User: The target is a bacterial thymidine kinase, with this sequence: MAKLYFRYGVMGSSKTANALMVRYNYEERGQEALLVKPAIDQRDGARFVASRAGLSNPCIYFSDLRAMSPEELKPYACVIVDEAQFLSKEEVQYLTHLVDDLNLPVICYGLRADFRGDLFPGSQELLSCADIIEEIKTICWCGKKATCNARFDAQGHVLKEGEQVVLGANDQYIGLCRKHWKEGNLGPDWRKTLPGEAE

The starting binder is this nanobody: QVKLQESGGGLVQPGESLTLSCAVSVRLSSVSVVGWYRQAPGKQREMVASILRSGLTLYLDSVKGRFTVSRDNTKNTVKLQMNSLKPEDTAIYYCNANVPEEGQFYNYWGQGTQVTVSS

Structure prediction before any mutation:
Amino acid sequence: MAKLYFRYGVMGSSKTANALMVRYNYEERGQEALLVKPAIDQRDGARFVASRAGLSNPCIYFSDLRAMSPEELKPYACVIVDEAQFLSKEEVQYLTHLVDDLNLPVICYGLRADFRGDLFPGSQELLSCADIIEEIKTICWCGKKATCNARFDAQGHVLKEGEQVVLGANDQYIGLCRKHWKEGNLGPDWRKTLPGEAE
Amino acid sequence: QVKLQESGGGLVQPGESLTLSCAVSVRLSSVSVVGWYRQAPGKQREMVASILRSGLTLYLDSVKGRFTVSRDNTKNTVKLQMNSLKPEDTAIYYCNANVPEEGQFYNYWGQGTQVTVSS
């Protein structure tokens, strides 16, 4: 019986790399996995997911998925949704339809909470209704588990307030444990995460 | 190394047709996604038409009904039939293949072919 998965992690937890590995494993076995993302702040023509190696990976938008008939979905062994935190409640309910009525597994990857500590809408709904909820673990600079997303500016100031969705900003994001998130402490080597900071 | 070679570009009048062709150096059955992108001066590169390995086709909204993407797995070629061309379709058109290799996906691009539709 097909299941709905929510696999969440903080920034830097390799969520997208995990999603692409799942797609790769299906294709290596001669099966198809459909890679989907929400189209947030994007125009038509931008249908890619970036990997760690800088390679882009073609995907479809959620609206493309929504427009597919059951017959068009039949070749797929699963649906993989990246950036699932940005889904609406109604979009998550549509994914439950794919699982329940079409027996099509759906694997959602995303953040749980934003840089303010508040749930994203899609994450809230997935936490409520997913069959399997899994954390993709990574560590804070201090070695403890990273559980919070920190947003910081070019000067290293950690931001705690602002709009939940600011994808076009120049600010950077990093995963921290709760203690260091509260303190605004990015650790000693935070500049190494910035472009052009190599010596 | 996967190589892509486009052909079929040129200068045409509005309302005319062109067929772009892309020769791919590997079996198309082993390619995850293949298709066509375009980039006009001063604009971002955009997906025009793609074929997933399953056979699913995707089109840019502005070209739906005018353009048709197809593949021939025996000849290892991908074609873009462009009908009812408009000045807005003027761009360099690139063939793209997304290929799974050794645990990763790689994108390969052709050199591009110019399509110019007179204004």

Where does it sit?

Model: It covers target helix residues R23, Y24 and E27, strand residues L55 to P58, and loop residues including I60, M68 and Y76. The CDRs make most of the contacts, while the framework reaches target G45, R47 and F48. Numbering runs sequentially along each chain, without an antibody scheme.

All structures and effects on binding here are a model's plausible estimates, not measurements. Each round is compared with the parent, the best design up to that point.

User: What happens with L to V at position 52, in CDR2?

Model: Predicted binding is weaker, so the parent stays. Binder L52 only grazes target L34 and Y76, and the valine variant has no reliable placement on the target. A shorter side chain may lose even that marginal reach, though such light contacts explain little.

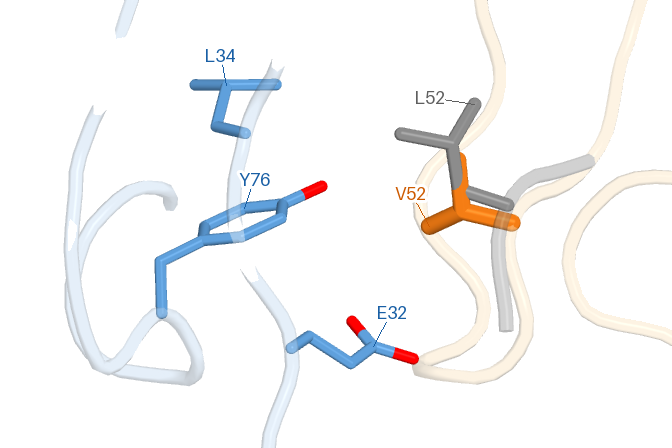
L to V at position 52 near target E32, L34 and Y76, with the old side chain gray, the new one orange and target residues blue. In every panel, a dashed line is a polar contact in that particular model; the text goes by what most predictions agree on, which may be fewer bonds.

User: And L to D at position 56, also in CDR2?

Model: The mutation is computed to be strongly unfavorable and is dropped. Binder L56 rests against target M68, a hydrophobic pairing, while the aspartate variant cannot be placed with confidence. A short, charged side chain is probably a poor partner for methionine, since it would give up water without gaining a compensating bond.

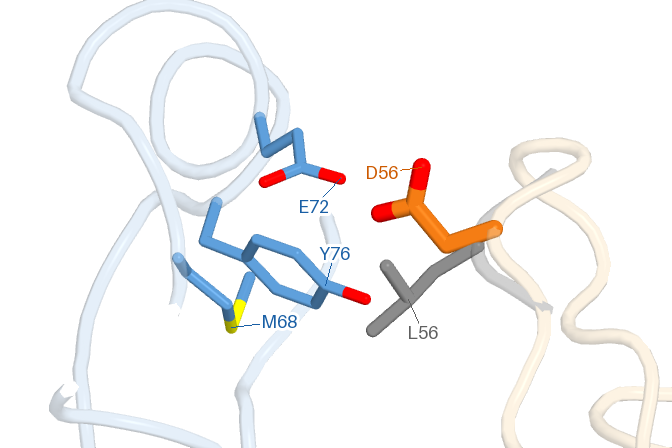
L to D at position 56, with the variant laid onto the parent's pose, near target M68, E72 and Y76.

User: What about Y to Q at position 106, in CDR3?

Model: The modelled interface improves, and Q106 joins the parent. Binder Y106 lies against target L55, whereas glutamine makes no consistent contact with the target. The contacts do not explain the gain; perhaps the loop settles more easily without the ring.

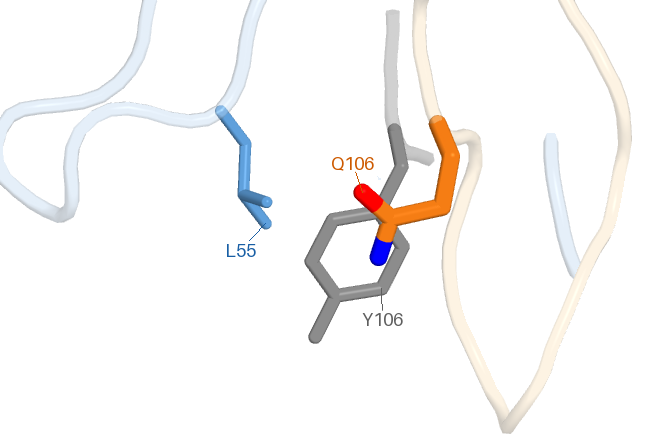
Y to Q at position 106, beside target L55.

User: How does N to M at position 98, in CDR3, fare?

Model: It is predicted to weaken binding, so N98 stays. The binder's asparagine hydrogen-bonds to target R23 and sits against P58. With methionine, no dependable pose emerges. Its longer, nonpolar side chain is a poor substitute for an amide oxygen facing arginine, which may account for the loss.

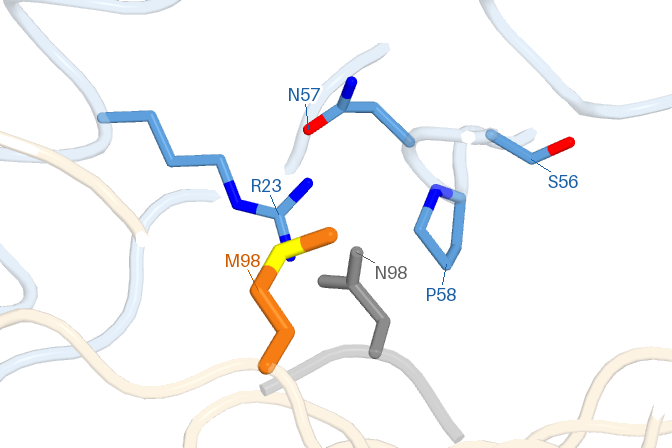
N to M at position 98, near target R23, S56, N57 and P58.

User: Suppose we combine S to H at position 32, S to V at 54, L to R at 58 and N to W at 98?

Model: Predicted binding is much weaker, and none is kept. In the parent, S32 in CDR1 hydrogen-bonds to target R23 and E27. In CDR2, S54 touches target P75 and hydrogen-bonds to Y76, while L58 lies against I60 and D64. Binder N98 holds target R23.

The variant's pose is uncertain. Swapping small polar residues for bulkier ones could disrupt these bonds, but no single mutation can be blamed.

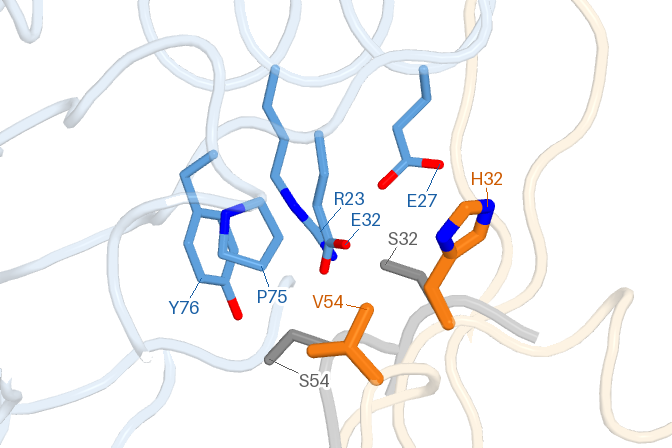
S to V at position 54 and S to H at 32, with the variant laid onto the parent's pose, near target R23, E27, E32, P75 and Y76.

User: What does L to E at position 58 do alone?

Model: The modelled interface deteriorates sharply, leaving the parent unchanged. Binder L58 nestles against target I60 and D64, and the glutamate variant finds no convincing pose. A carboxylate would plausibly suit neither neighbor, being too polar for isoleucine and repelled by aspartate.

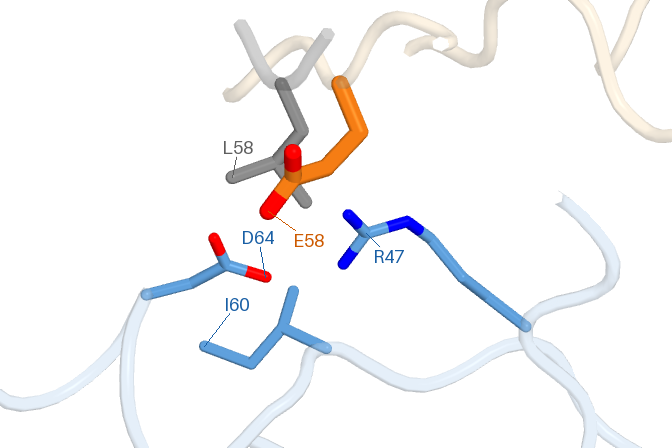
L to E at position 58, near target R47, I60 and D64.

User: And F to Y at position 105, in CDR3?

Model: This is computed to be unfavorable, so F105 remains. Both rings lie against target R23, Y24, E27 and N57, and tyrosine adds hydrogen bonds to E27 and the Y24 backbone.

Elsewhere, binder R53 trades its salt bridge with target E27 for one with E32, though it still touches E27 and gains a bond to the Q31 backbone. Binder N98 loses its bond to target R23, and binder S54 leaves target P75. Accommodating the hydroxyl seems to cost the surrounding network more than it adds.

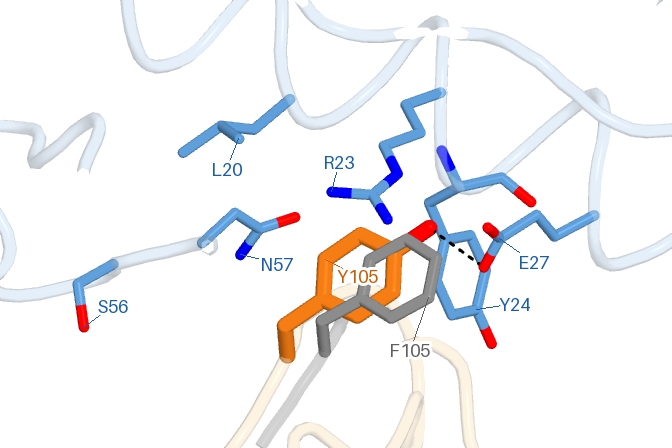
F to Y at position 105, among target L20, R23, Y24, E27, S56 and N57.

User: What about S to K at position 32, V to L at 33, L to K at 58 and N to E at 98 together?

Model: The set is predicted to weaken binding greatly and is discarded. The parent uses S32 and N98 to bond with target R23, V33 in CDR1 to touch P58, and L58 to cover I60. The variant has no trustworthy pose. Lysine at 32 might repel target R23, and lysine at 58 might suit I60 poorly, but the effects cannot be separated.

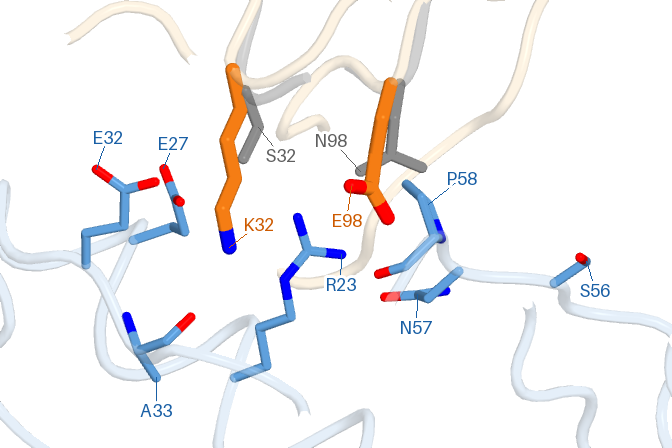
S to K at position 32 and N to E at 98, with the variant laid onto the parent's pose, near target R23, E27, E32 and P58.

User: What comes of L to R at position 52?

Model: Predicted binding is much stronger, and R52 is carried forward. Leucine brushes target E32, L34 and Y76, while arginine extends to P58, C59 and I60 as well. All these contacts are light, with no salt bridge. Greater reach may help, consistent with the shorter valine doing worse, but it hardly explains so large a gain.

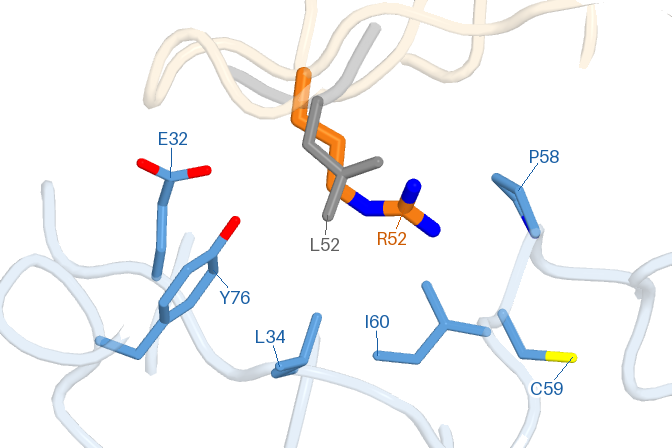
L to R at position 52, near target E32, L34, P58, C59, I60 and Y76.

User: And Q to E at position 104, in CDR3?

Model: Predicted binding is essentially unchanged, so the parent keeps Q104. Glutamine rests on target L55, whereas glutamate only skims L55 and Y24. That packing appears to contribute little in this parent.

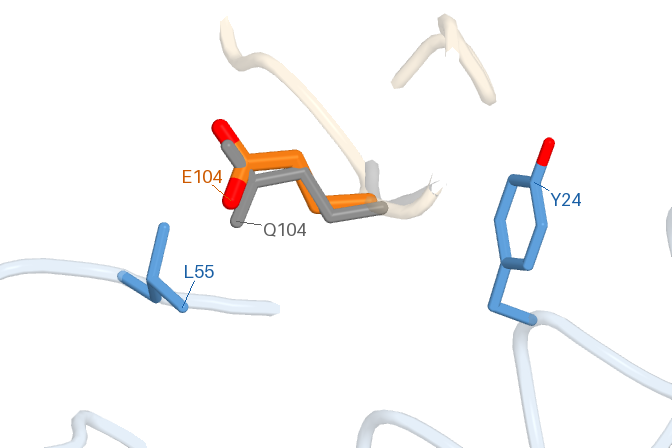
Q to E at position 104, near target Y24 and L55.

User: Now take V to Y at position 33, R to L at 52, G to D at 103 and Q to E at 104.

Model: Together they are computed to be highly unfavorable, and the parent stands. Its V33 touches target P58, R52 skims the surface around L34, G103 in CDR3 bonds through its backbone to Y24, and Q104 meets L55. The variant cannot be positioned reliably.

Restoring leucine at 52 undoes a large predicted gain, making it a likely contributor, while E104 alone is neutral. Tyrosine could also crowd target P58, though that is not isolated.

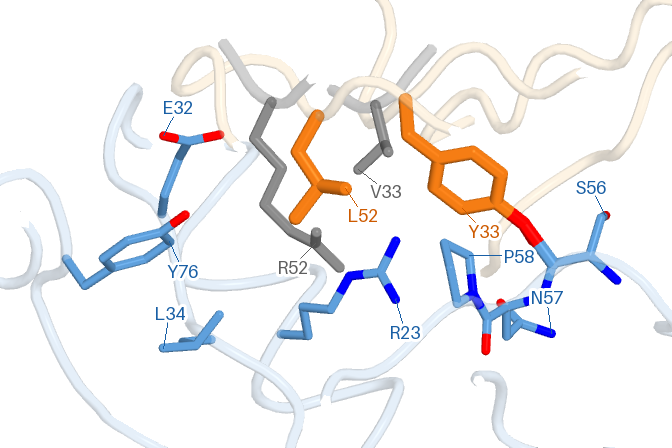
V to Y at position 33 and R to L at 52, near target R23, E32, L34, P58 and Y76.

User: How about N to L at position 98?

Model: Predicted binding is far weaker, so asparagine stays. Leucine keeps contact with target P58 and adds N57, but loses the hydrogen bond to R23. Binder P100 gains contact with target E27, and binder R52 ends up near the likewise positive target R23. Since leucine is about asparagine's size, and methionine also does worse, the missing polar group is the likely cause.

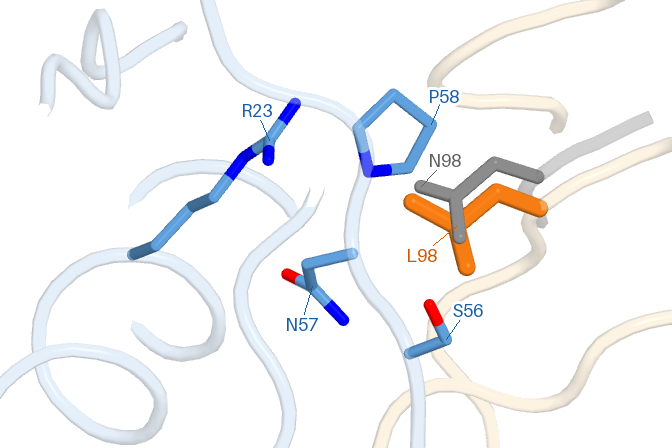
N to L at position 98, near target R23, S56, N57 and P58.

User: What does G to E at position 103 change?

Model: The modelled interface is about as good as before, and G103 is retained. The binder's backbone hydrogen bond to target Y24 survives, and glutamate adds some packing on that tyrosine. Because the bond uses the main chain, it apparently tolerates a new side chain.

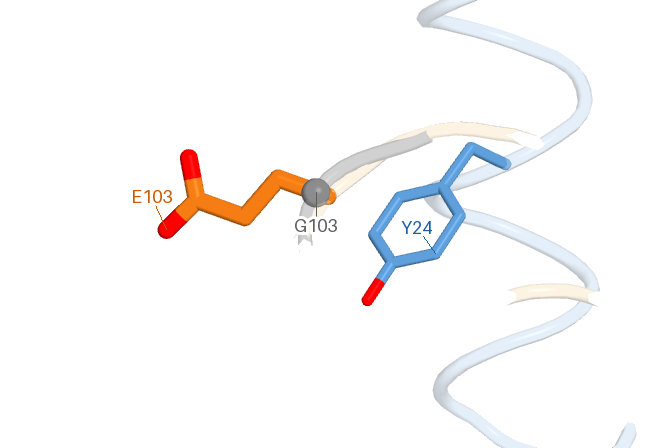
G to E at position 103, beside target Y24.

User: And R to N at position 53, L to P at 56, N to V at 98 and F to L at 105?

Model: The modelled interface deteriorates severely, and all are dropped. The parent has R53 in CDR2 salt-bridged to target E27, L56 on M68, N98 bonded to R23 and F105 against the helix. No credible pose is found for the variant. Losing a charge, an amide and a ring could each matter, and proline may distort CDR2, but their shares are unknown.

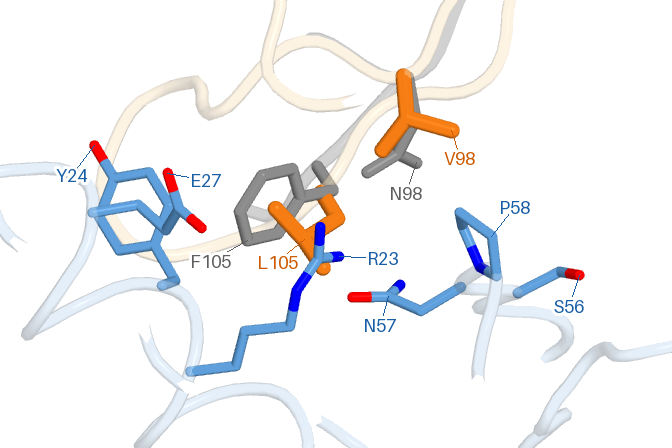
F to L at position 105 and N to V at 98, with the variant laid onto the parent's pose, near target R23, Y24, E27, N57 and P58.

User: What about V to I at position 33, L to F at 56, E to G at 102 and Q to Y at 104?

Model: The combination is predicted to strengthen binding and becomes the parent. Binder I33 stays on target P58, F56 keeps M68 and reaches E72, and Y104 stays on L55. In CDR3, G102 only grazes target Y24, as glutamate does.

Binder P100 gains contact with target E27, although binder S32 loses its bond to that residue. Binder S54 packs less on target Y76, and binder R52 approaches target R23. Larger side chains on hydrophobic partners may outweigh those costs, but no one mutation can take the credit.

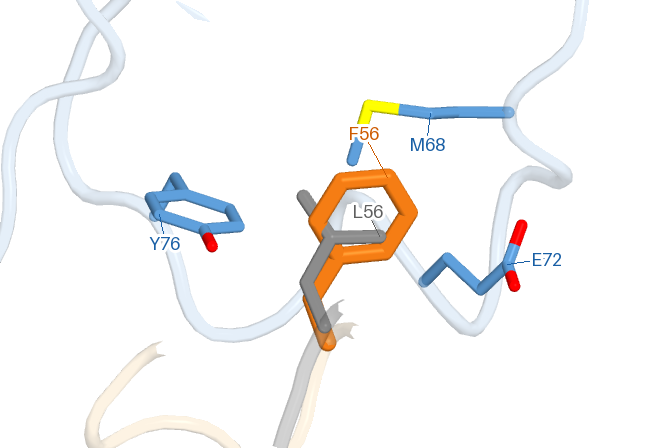
L to F at position 56, near target M68, E72 and Y76.

User: What happens with R to L at position 53?

Model: It is computed to be very unfavorable, so R53 stays. Arginine forms a salt bridge with target E27, whereas leucine merely brushes Q31 and the nanobody adopts a different pose. The charge pair probably helps fix the binder's orientation.

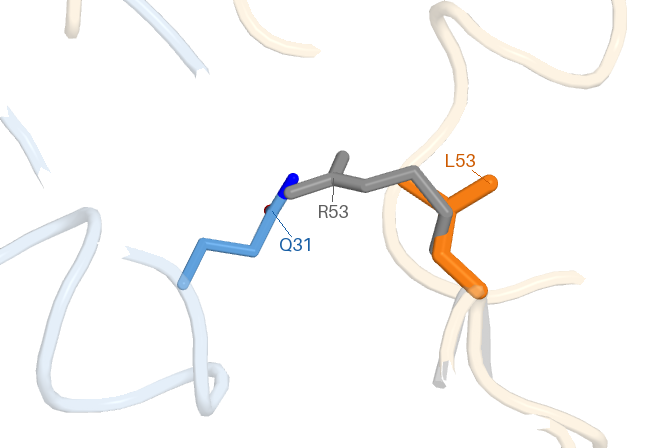
R to L at position 53, with the old binder laid onto the new pose, near target Q31.

User: And R to Y at position 52?

Model: Predicted binding is about the same, and the parent keeps R52. Tyrosine removes the positive charge near target R23 and lightly touches L34, C59, I60 and Y76. Binder R53 gains a salt bridge with target E32, and binder S54 packs on target Y76 but loses its backbone bond to E32. Binder F105 leaves target N57, and binder N107 loses a bond to target S56. These shifts seem to cancel, suggesting that size matters more than charge at 52.

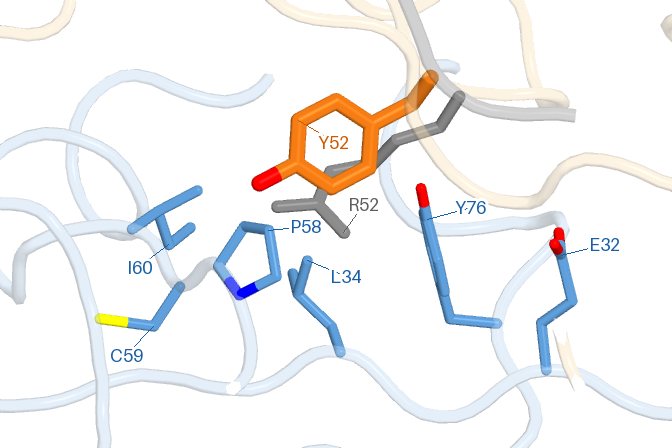
R to Y at position 52, near target E32, L34, P58, C59, I60 and Y76.

User: Which design is best overall?

Model: The one carrying I33, R52, F56, G102, Y104 and Q106. Its predicted binding is much stronger than the starting nanobody's, and its interface is modelled with confidence.

Its sequence is: QVKLQESGGGLVQPGESLTLSCAVSVRLSSVSIVGWYRQAPGKQREMVASIRRSGFTLYLDSVKGRFTVSRDNTKNTVKLQMNSLKPEDTAIYYCNANVPEGGYFQNYWGQGTQVTVSS

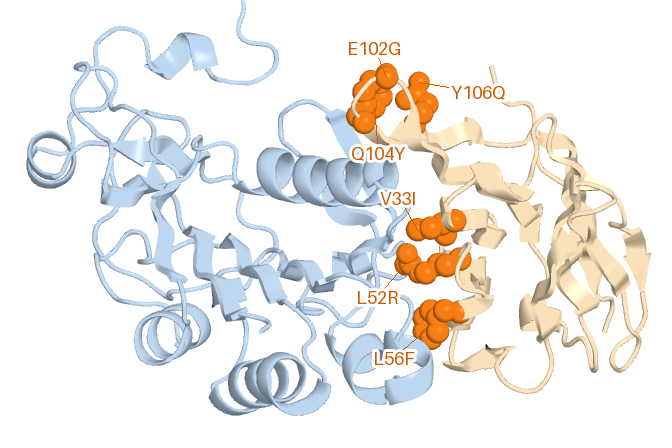
The final complex, with the target pale blue, the binder pale orange and side chains that differ from the start as orange spheres.

User: So what does this target want from a binder?

Model: The predictions favor a polar network around the target helix: binder R53 paired with target E27, N98 bonded to target R23, and phenylalanine at 105 against R23 and Y24. Binder S32 and S54 add hydrogen bonds, though neither is changed alone.

They also favor hydrophobic side chains at 56 and 58, facing target M68 and I60, and a large one at 52, either arginine or tyrosine. Glutamine is preferred to tyrosine at 106. I33 and Y104 suit target P58 and L55, with support only as part of a group, and 103 and 104 each tolerate glutamate.

The changes to avoid, by these predictions, are acidic residues at 56 or 58, nonpolar replacements at 53 or 98, a short side chain at 52, and an added hydroxyl at 105.